How does a small protein grip a surface that offers a little hydrocarbon amid a great deal of polar chemistry? This site on 6-carboxy-5,6,7,8-tetrahydropterin synthase from Verrucomicrobiota mixes a leucine with histidines and charges of both signs, spread over strands, loops and helices. A binder has to cover it while compensating for the water it displaces. All structures and binding effects described here are computed, and none come from measurements.

The target sequence is: MFTVTKEFRFEAAHALPHLPEGHKCRRLHGHSYKFRVEVDGELDERGFVIDYAEISAEVNPIVDYLDHKNLNDLFDFHTSAENLAKWIFDELSKTLAVSRIVLFETANTSVIYPAR

The starting design, an 85-residue minibinder, is: GRELNANEAFVYILFAGRRLYRLYRRTGSERLKKVLEELKALEAEEKGKFYFDFENVEDMEDDDEEEDLIRETNEYVRQYRRALQ

Predicted complex (target, then binder):
């Protein structure tokens, strides 16, 4: 069993207005998101789990959809890193056998979905 | 191109601000510092509707030129203010 990974970036703004009064994140702000797509599998006849270009072909439309957007305009759910990671996973799962998404909202903070 | 509406212009201002901050961090430019202060003043003017999270700006390789980025930023701010009228 191998895991193939590729990383992608987009910039987007959001607010979390449901958070308690005084919480900084209630106000609109931006993140430089990074996420890693992980695909588990065995080698095919080419010696690949999956070609990196195949991953990019499915992920790039998602990046374009999210990039330079206000996420509150795109989604009715609270745009926490957890919900965003789940959304990316679910969308990719329609066309790619994705195993996990790791989403970084900052350089030091991340969410893995589904949990290992 | 097309004039941005207020919501679009605002998103572009946020990310132009992040690009300005990255360039300022690398160069120490006083011109960039002044523009960043003007963006913080916009934040205050908008009564805290938004904030720049400069402490969490990830290092990225931007190919921005200082003069061009300042001009781009000022244009987004102009469009934002015009769209609010």
């Amino acid at each position: 069993m191998f895991t193939v990974t590729k990383e992608f970036r987009f910039e987007a703004a959001h607010a979390l207005p449901h958070l308690p009064e005084g919480h900084k994140c209630r106000r609109l702000h931006g993140h430089s998101y990074k996420f890693r797509v992980e695909v588990d599998g065995e080698l095919d006849e080419r010696g690949f789990v999956i070609d990196y270009a195949e991953i990019s072909a499915e992920v790039n439309p998602i990046v374009d959809y999210l990039d330079h957007k206000n996420l509150n305009d795109l989604f009715d759910f609270h745009t926490s890193a957890e919900n965003l990671a789940k959304w990316i996973f679910d969308e990719l799962s329609k066309t790619l056998a994705v195993s996990r998404i790791v989403l970084f909202e900052t350089a030091n903070t991340s969410v893995i979905y589904p949990a290992r | 191109g097309r004039e941005l509406n207020a919501n679009e212009a605002f998103v572009y201002i946020l990310f132009a601000g992040r690009r300005l901050y990255r360039l300022y961090r690398r160069t120490g430019s006083e011109r960039l510092k002044k523009v960043l202060e003007e963006l913080k003043a916009l934040e205050a003017e908008e009564k805290g509707k938004f904030y720049f999270d400069f402490e969490n700006v990830e290092d990225m390789e931007d190919d921005d030129e200082e003069e061009d980025l300042i001009r781009e930023t000022n244009e987004y701010v102009r469009q934002y203010r015009r769209a609010l009228q």

The binder's first helix runs past the target's Glu11, Leu28 and His68, while a binder loop meets the stretch from the target's Lys24 to His29. Each round makes one or more replacements in the parent, meaning the best design so far. Replacements always refer to the binder.

The first round combines Y12E in the first helix with E58P in the loop. There is reason to expect that the pair strengthens binding. Tyr12 rests against the target's His68, and Glu12 keeps that contact while adding a hydrogen bond. Pro58 settles onto the target's Ser32, which Glu58 only grazes, and proline may also stiffen the loop. Either replacement could be responsible, and both pass into the new parent.

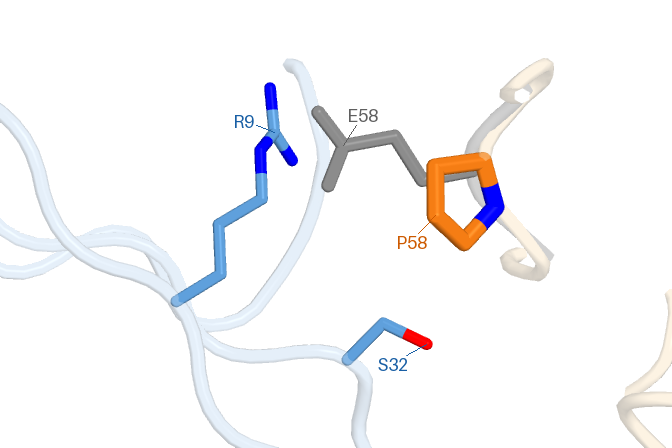
E58P beside the target's Arg9 and Ser32, with the old side chain in gray, the new one in orange and target residues in blue. The close-ups each come from a single predicted structure, whose polar contacts are dashed; the discussion ignores those that don't recur across predictions.

Next, K49E reverses a charge in the loop. This variant is predicted to be about as effective a binder as the parent. Both residues form a backbone-to-backbone hydrogen bond with the target's Leu28. That bond does not involve the side chain, which may be why the charge matters so little. Lys49 stays.

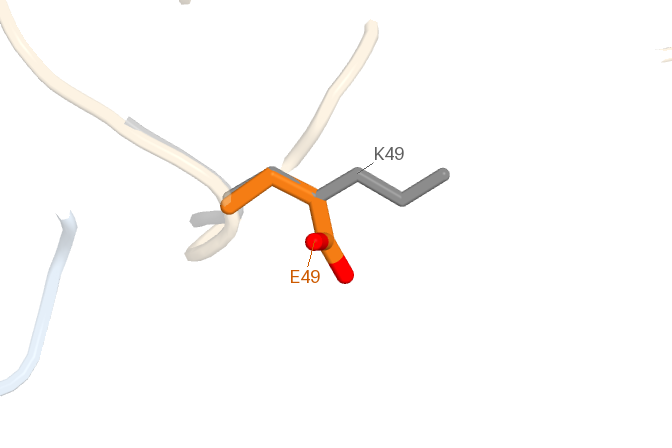
K49E, with no target residue close enough to be drawn.

The R18N variant, with a shorter, neutral side chain in the first helix, is predicted to show stronger binding than the parent. Arg18 forms a salt bridge with the target's Glu11 and hydrogen bonds to its Gly30 and Ser32, whereas Asn18 hardly reaches them. The binder's Arg22, a helical turn away, pairs with that glutamate in the variant, so perhaps neighboring arginines compete for one patch. Asn18 is carried forward.

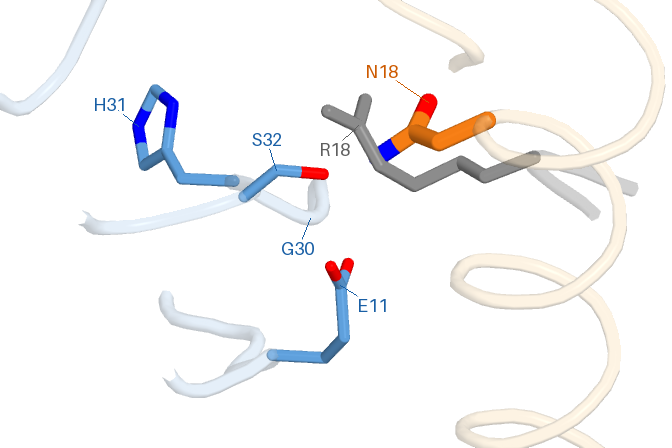
R18N near the target's Glu11, Gly30, His31 and Ser32.

With F15M, also in the first helix, the binder is expected to bind about as tightly as before. Methionine lies against the target's Glu11, Ala12, Ala13 and His68, just as phenylalanine does, suggesting that the aromatic ring is dispensable. The parent keeps Phe15.

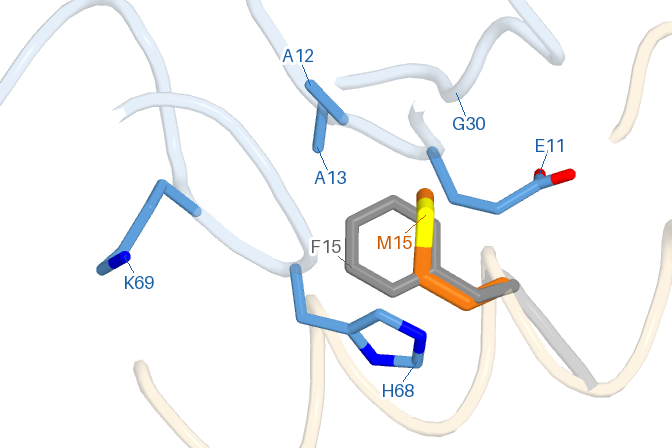
F15M among the target's Glu11, Ala12, Ala13 and His68.

Back in the loop, F50W enlarges an aromatic side chain, and binding is expected to be neither stronger nor weaker. Both rings lean on the target's Leu28. A backbone hydrogen bond to the target's Arg27 disappears, and the extra bulk finds no new partner. The replacement is not kept.

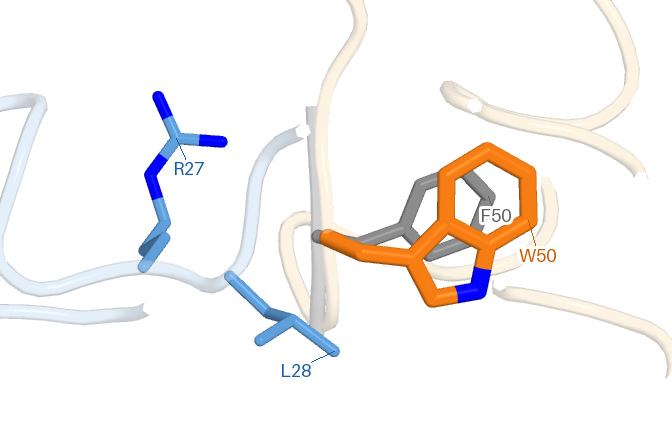
F50W beside the target's Arg27 and Leu28.

The next round pairs N56L and D62E in the loop, giving what is predicted to be a far weaker binder. In the parent, Asn56 touches the target's Thr106 and Asp62 forms a salt bridge with the target's Arg9. The variant cannot be placed reliably on the target, so there are no new contacts to interpret. Losing a polar amide or lengthening an acid could each disturb the loop, and neither replacement is retained.

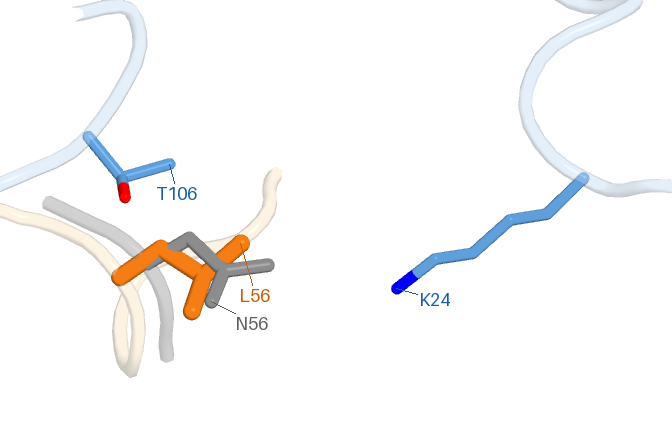
N56L near the target's Lys24 and Thr106.

A variant with both F50W and Y51W in the loop is predicted to show weaker binding than the parent. Tyr51 nestles against the target's Lys24, Arg27 and His29, and hydrogen bonds to that histidine. Trp51 keeps the packing but trades the histidine bond for bonds to the target's backbone, and the binder's Asp53 loses its salt bridge to the target's Lys24. Since F50W alone makes little difference, suspicion falls on Y51W, by itself or beside another tryptophan. The parent stands.

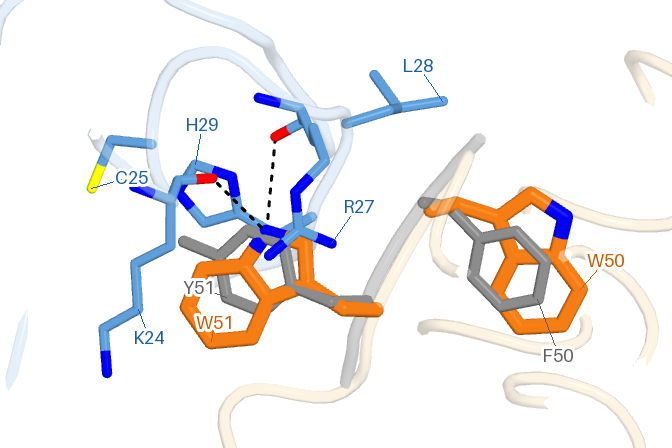
F50W and Y51W with the target's Lys24, Arg27, Leu28 and His29.

With Y51D at the same loop position, the binder is expected to bind much less tightly. No dependable bound arrangement emerges. Aspartate is short and charged, so it probably cannot reproduce either the tyrosine's broad packing or its reach to the target's His29. Tyr51 stays.

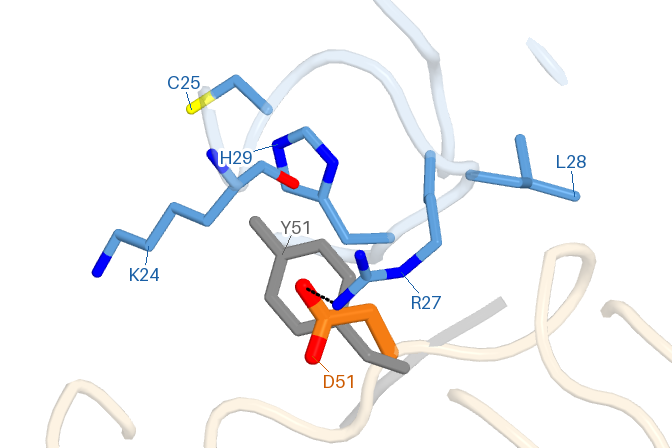
Y51D with the target's Lys24, Arg27, Leu28 and His29.

Now E12N in the first helix comes with G48Y in the loop, and there is reason to expect much weaker binding. Asn12 loses the hydrogen bond that Glu12 makes to the target's His68. Tyr48, like the glycine before it, only brushes the target's Arg27. The lost bond may matter, but glycine also allows backbone shapes that tyrosine resists, and this round cannot separate the two effects. Both replacements are dropped.

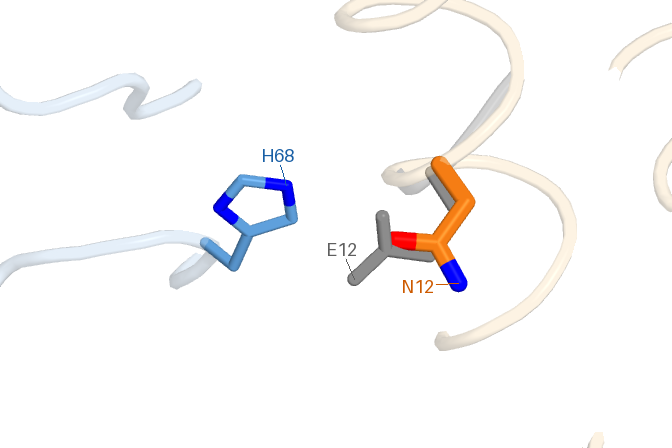
E12N beside the target's His68.

Combining R22Y in the first helix with M60D in the loop yields a far weaker binder in the predictions. Arg22 forms a salt bridge with the target's Glu11 and a hydrogen bond with its Ser32, while Met60 lies against the target's Arg9 and Ser32. Neither new residue holds a lasting contact, and the binder's Glu61 and Asp62 also let go of the target's Arg9. This end of the interface seems to loosen, though the blame cannot be divided here. The parent is unchanged.

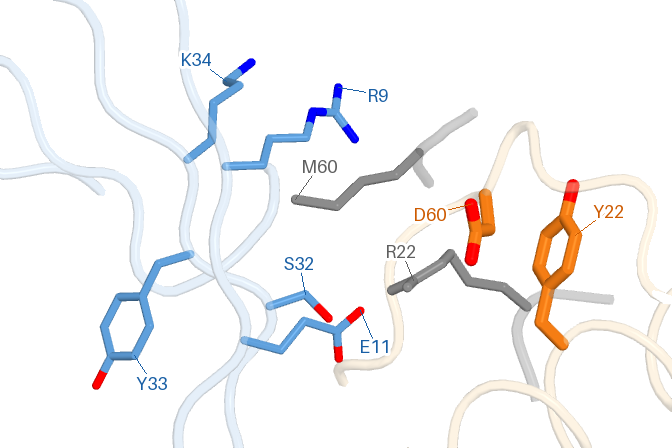
R22Y and M60D near the target's Arg9, Glu11, Ser32 and Lys34.

The F15N variant puts a small amide in the first helix and is expected to bind on par with the parent. Asn15 gives up packing against the target's Ala12 and Ala13 but hydrogen bonds to its His68. Meanwhile, the binder's Val11 gains contact with the target's His68, Lys69 and Asn70. Gains and losses appear to cancel, and Phe15 remains.

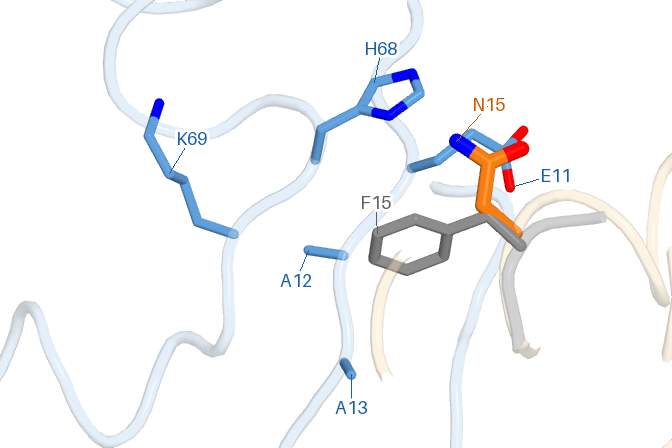
F15N among the target's Glu11, Ala12, Ala13 and His68.

With F10L, earlier in that helix, the binder is expected to bind much more tightly. Leucine sits against the target's Leu28, as phenylalanine does, and the binder's Val11 now reaches the target's Ala13. A smaller hydrophobic side chain may let the helix seat better, although so modest a change in contacts does not fully explain so large an effect. Leu10 joins the parent.

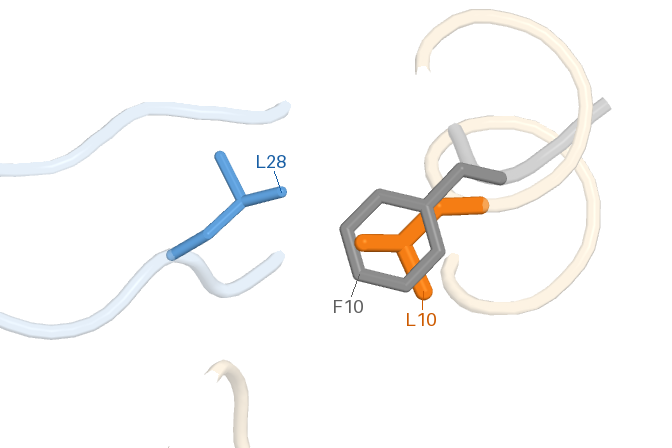
F10L beside the target's Leu28.

The loop replacement M60D now returns alone, and there is reason to expect that it greatly weakens binding. Met60 spreads across the target's Arg9, Ser32 and Lys34. Asp60 swaps this packing for a salt bridge to the arginine, while the binder's Glu61 and Asp62 lose their bonds to it. The new charge pair apparently just displaces an existing one, at the cost of methionine's packing. Met60 is retained.

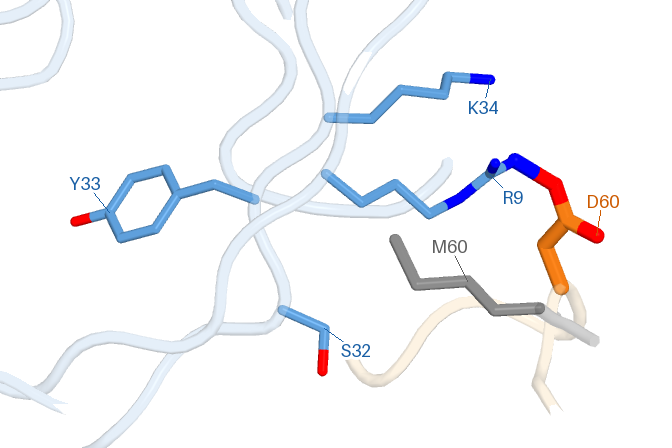
M60D with the target's Arg9, Ser32, Tyr33 and Lys34.

As a variant of the parent, R22W in the first helix is predicted to be a far weaker binder. Tryptophan removes a close approach of positive charges between Arg22 and the target's Arg9, but it forfeits the bonds to the target's Glu11 and Ser32 and finds no stable contact of its own. The binder's Met60 and Glu61 lose contacts too. Arginine's polar bonds seem well worth the repulsion, and it stays.

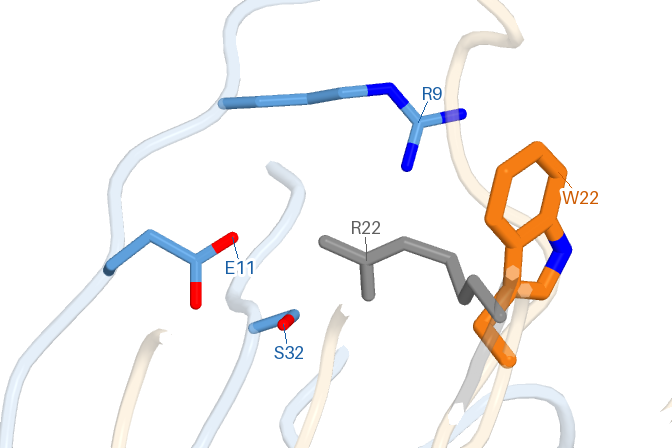
R22W near the target's Arg9, Glu11 and Ser32.

The F50L variant, with a smaller hydrophobic residue in the loop, is predicted to show far weaker binding than the parent. Leu50 makes a backbone hydrogen bond to the target's Arg27 but no longer covers its Leu28. Other polar contacts appear nearby, while the binder's Met60 and Glu61 lose some of their hold. Because tryptophan is tolerated here, a large ring may be needed to reach the target's leucine. The parent keeps Phe50.

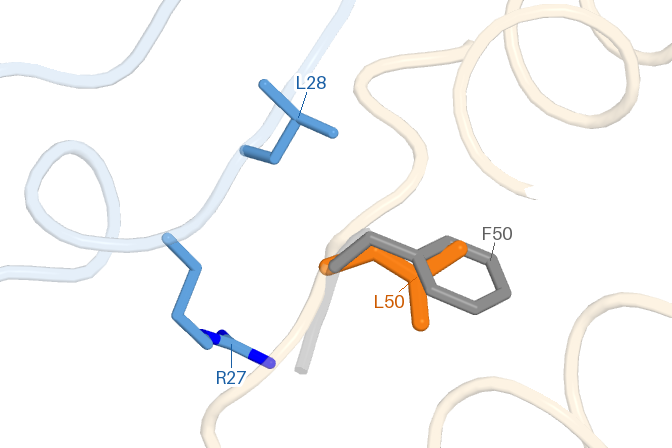
F50L beside the target's Arg27 and Leu28.

With F15Q in the first helix, the binder is expected to bind more tightly. Gln15 keeps phenylalanine's contact with the target's Glu11 and His68 but leaves its Ala12 and Ala13, and the binder's Val11 gains the target's His68, Lys69 and Asn70. Asparagine produces a similar shift without a net benefit. Glutamine's extra length may suit the space better, but the parent has since acquired Leu10, so the comparison is imperfect. Gln15 is carried forward.

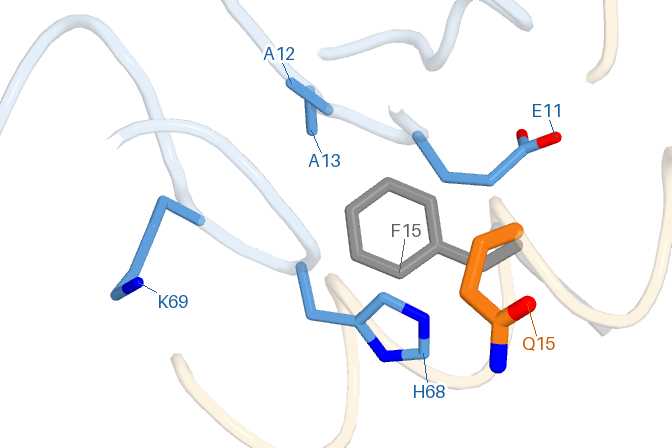
F15Q among the target's Glu11, Ala12, Ala13 and His68.

E55A removes an acid from the loop, and the expectation is that binding becomes neither stronger nor weaker. Glu55 forms a salt bridge with the target's Lys24, whereas alanine has no consistent partner. The binder's Asp53 also pairs with that lysine, which may make the glutamate redundant. The parent is unchanged.

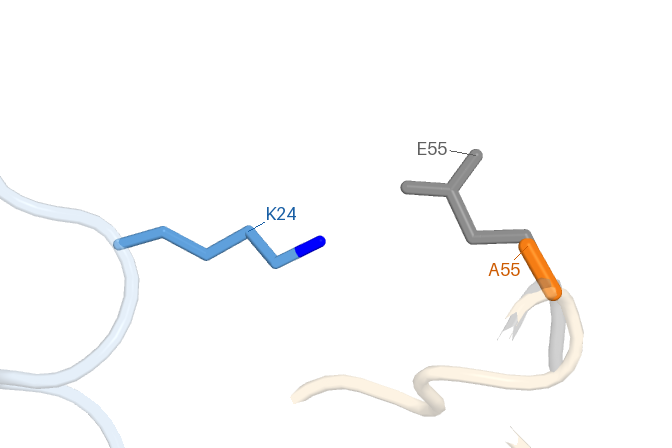
E55A near the target's Lys24.

E55G removes the same side chain entirely and is predicted to give a binder about as effective as the parent. The salt bridge to the target's Lys24 is again lost, supporting the inference that it contributes little. Glycine brings no advantage either, so Glu55 stays.

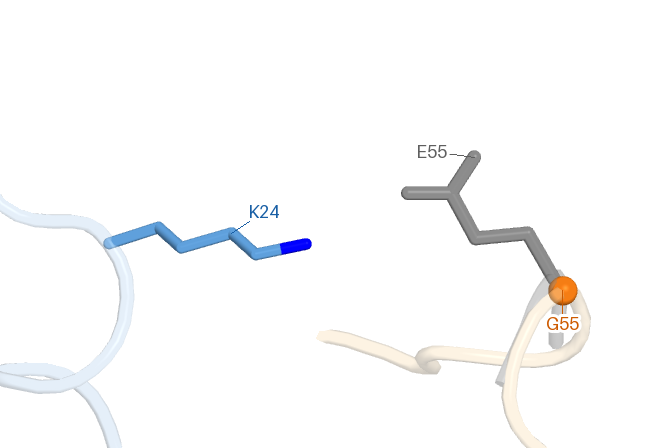
E55G near the target's Lys24.

The best design overall carries F10L, Y12E, F15Q, R18N and E58P. It is predicted to bind far better than the start, with a confidently modelled interface.

Its sequence is: GRELNANEALVEILQAGNRLYRLYRRTGSERLKKVLEELKALEAEEKGKFYFDFENVPDMEDDDEEEDLIRETNEYVRQYRRALQ

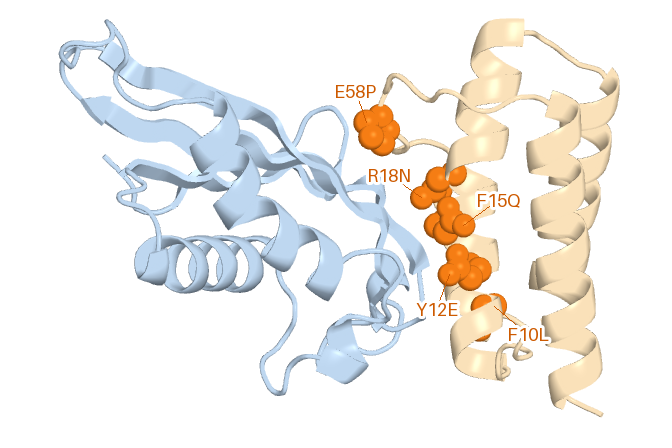
The whole final complex, with the target in pale blue, the binder in pale orange and side chains that differ from the start as orange spheres.

What does this target want from a binder? Around the target's Leu28 and His29, the predictions favor carefully sized packing: leucine over phenylalanine at binder position 10, an aromatic ring at 50, and tyrosine at 51, where it both packs and hydrogen bonds. Near the target's His68, they favor glutamine at binder position 15, with Val11 packed alongside. Glutamate at 12 and proline at 58 also belong to the favored design, although neither is tested alone.

Along the target's strands, the predictions favor arginine at binder position 22 to pair with the target's Glu11, and the long, uncharged methionine at 60 to lie across its Arg9, Ser32 and Lys34. Position 18 does better with a small amide than with another arginine, while 49 and 55 tolerate the replacements tried.

The predictions argue against aspartate at 51 or 60, leucine at 50 and a bulky aromatic at 22, and suggest caution with tryptophan at 51 and the paired replacements at 12 and 48 or 56 and 62. Above all, they favor side chains that fit and preserve their neighbors' contacts over those that simply add a bond of their own.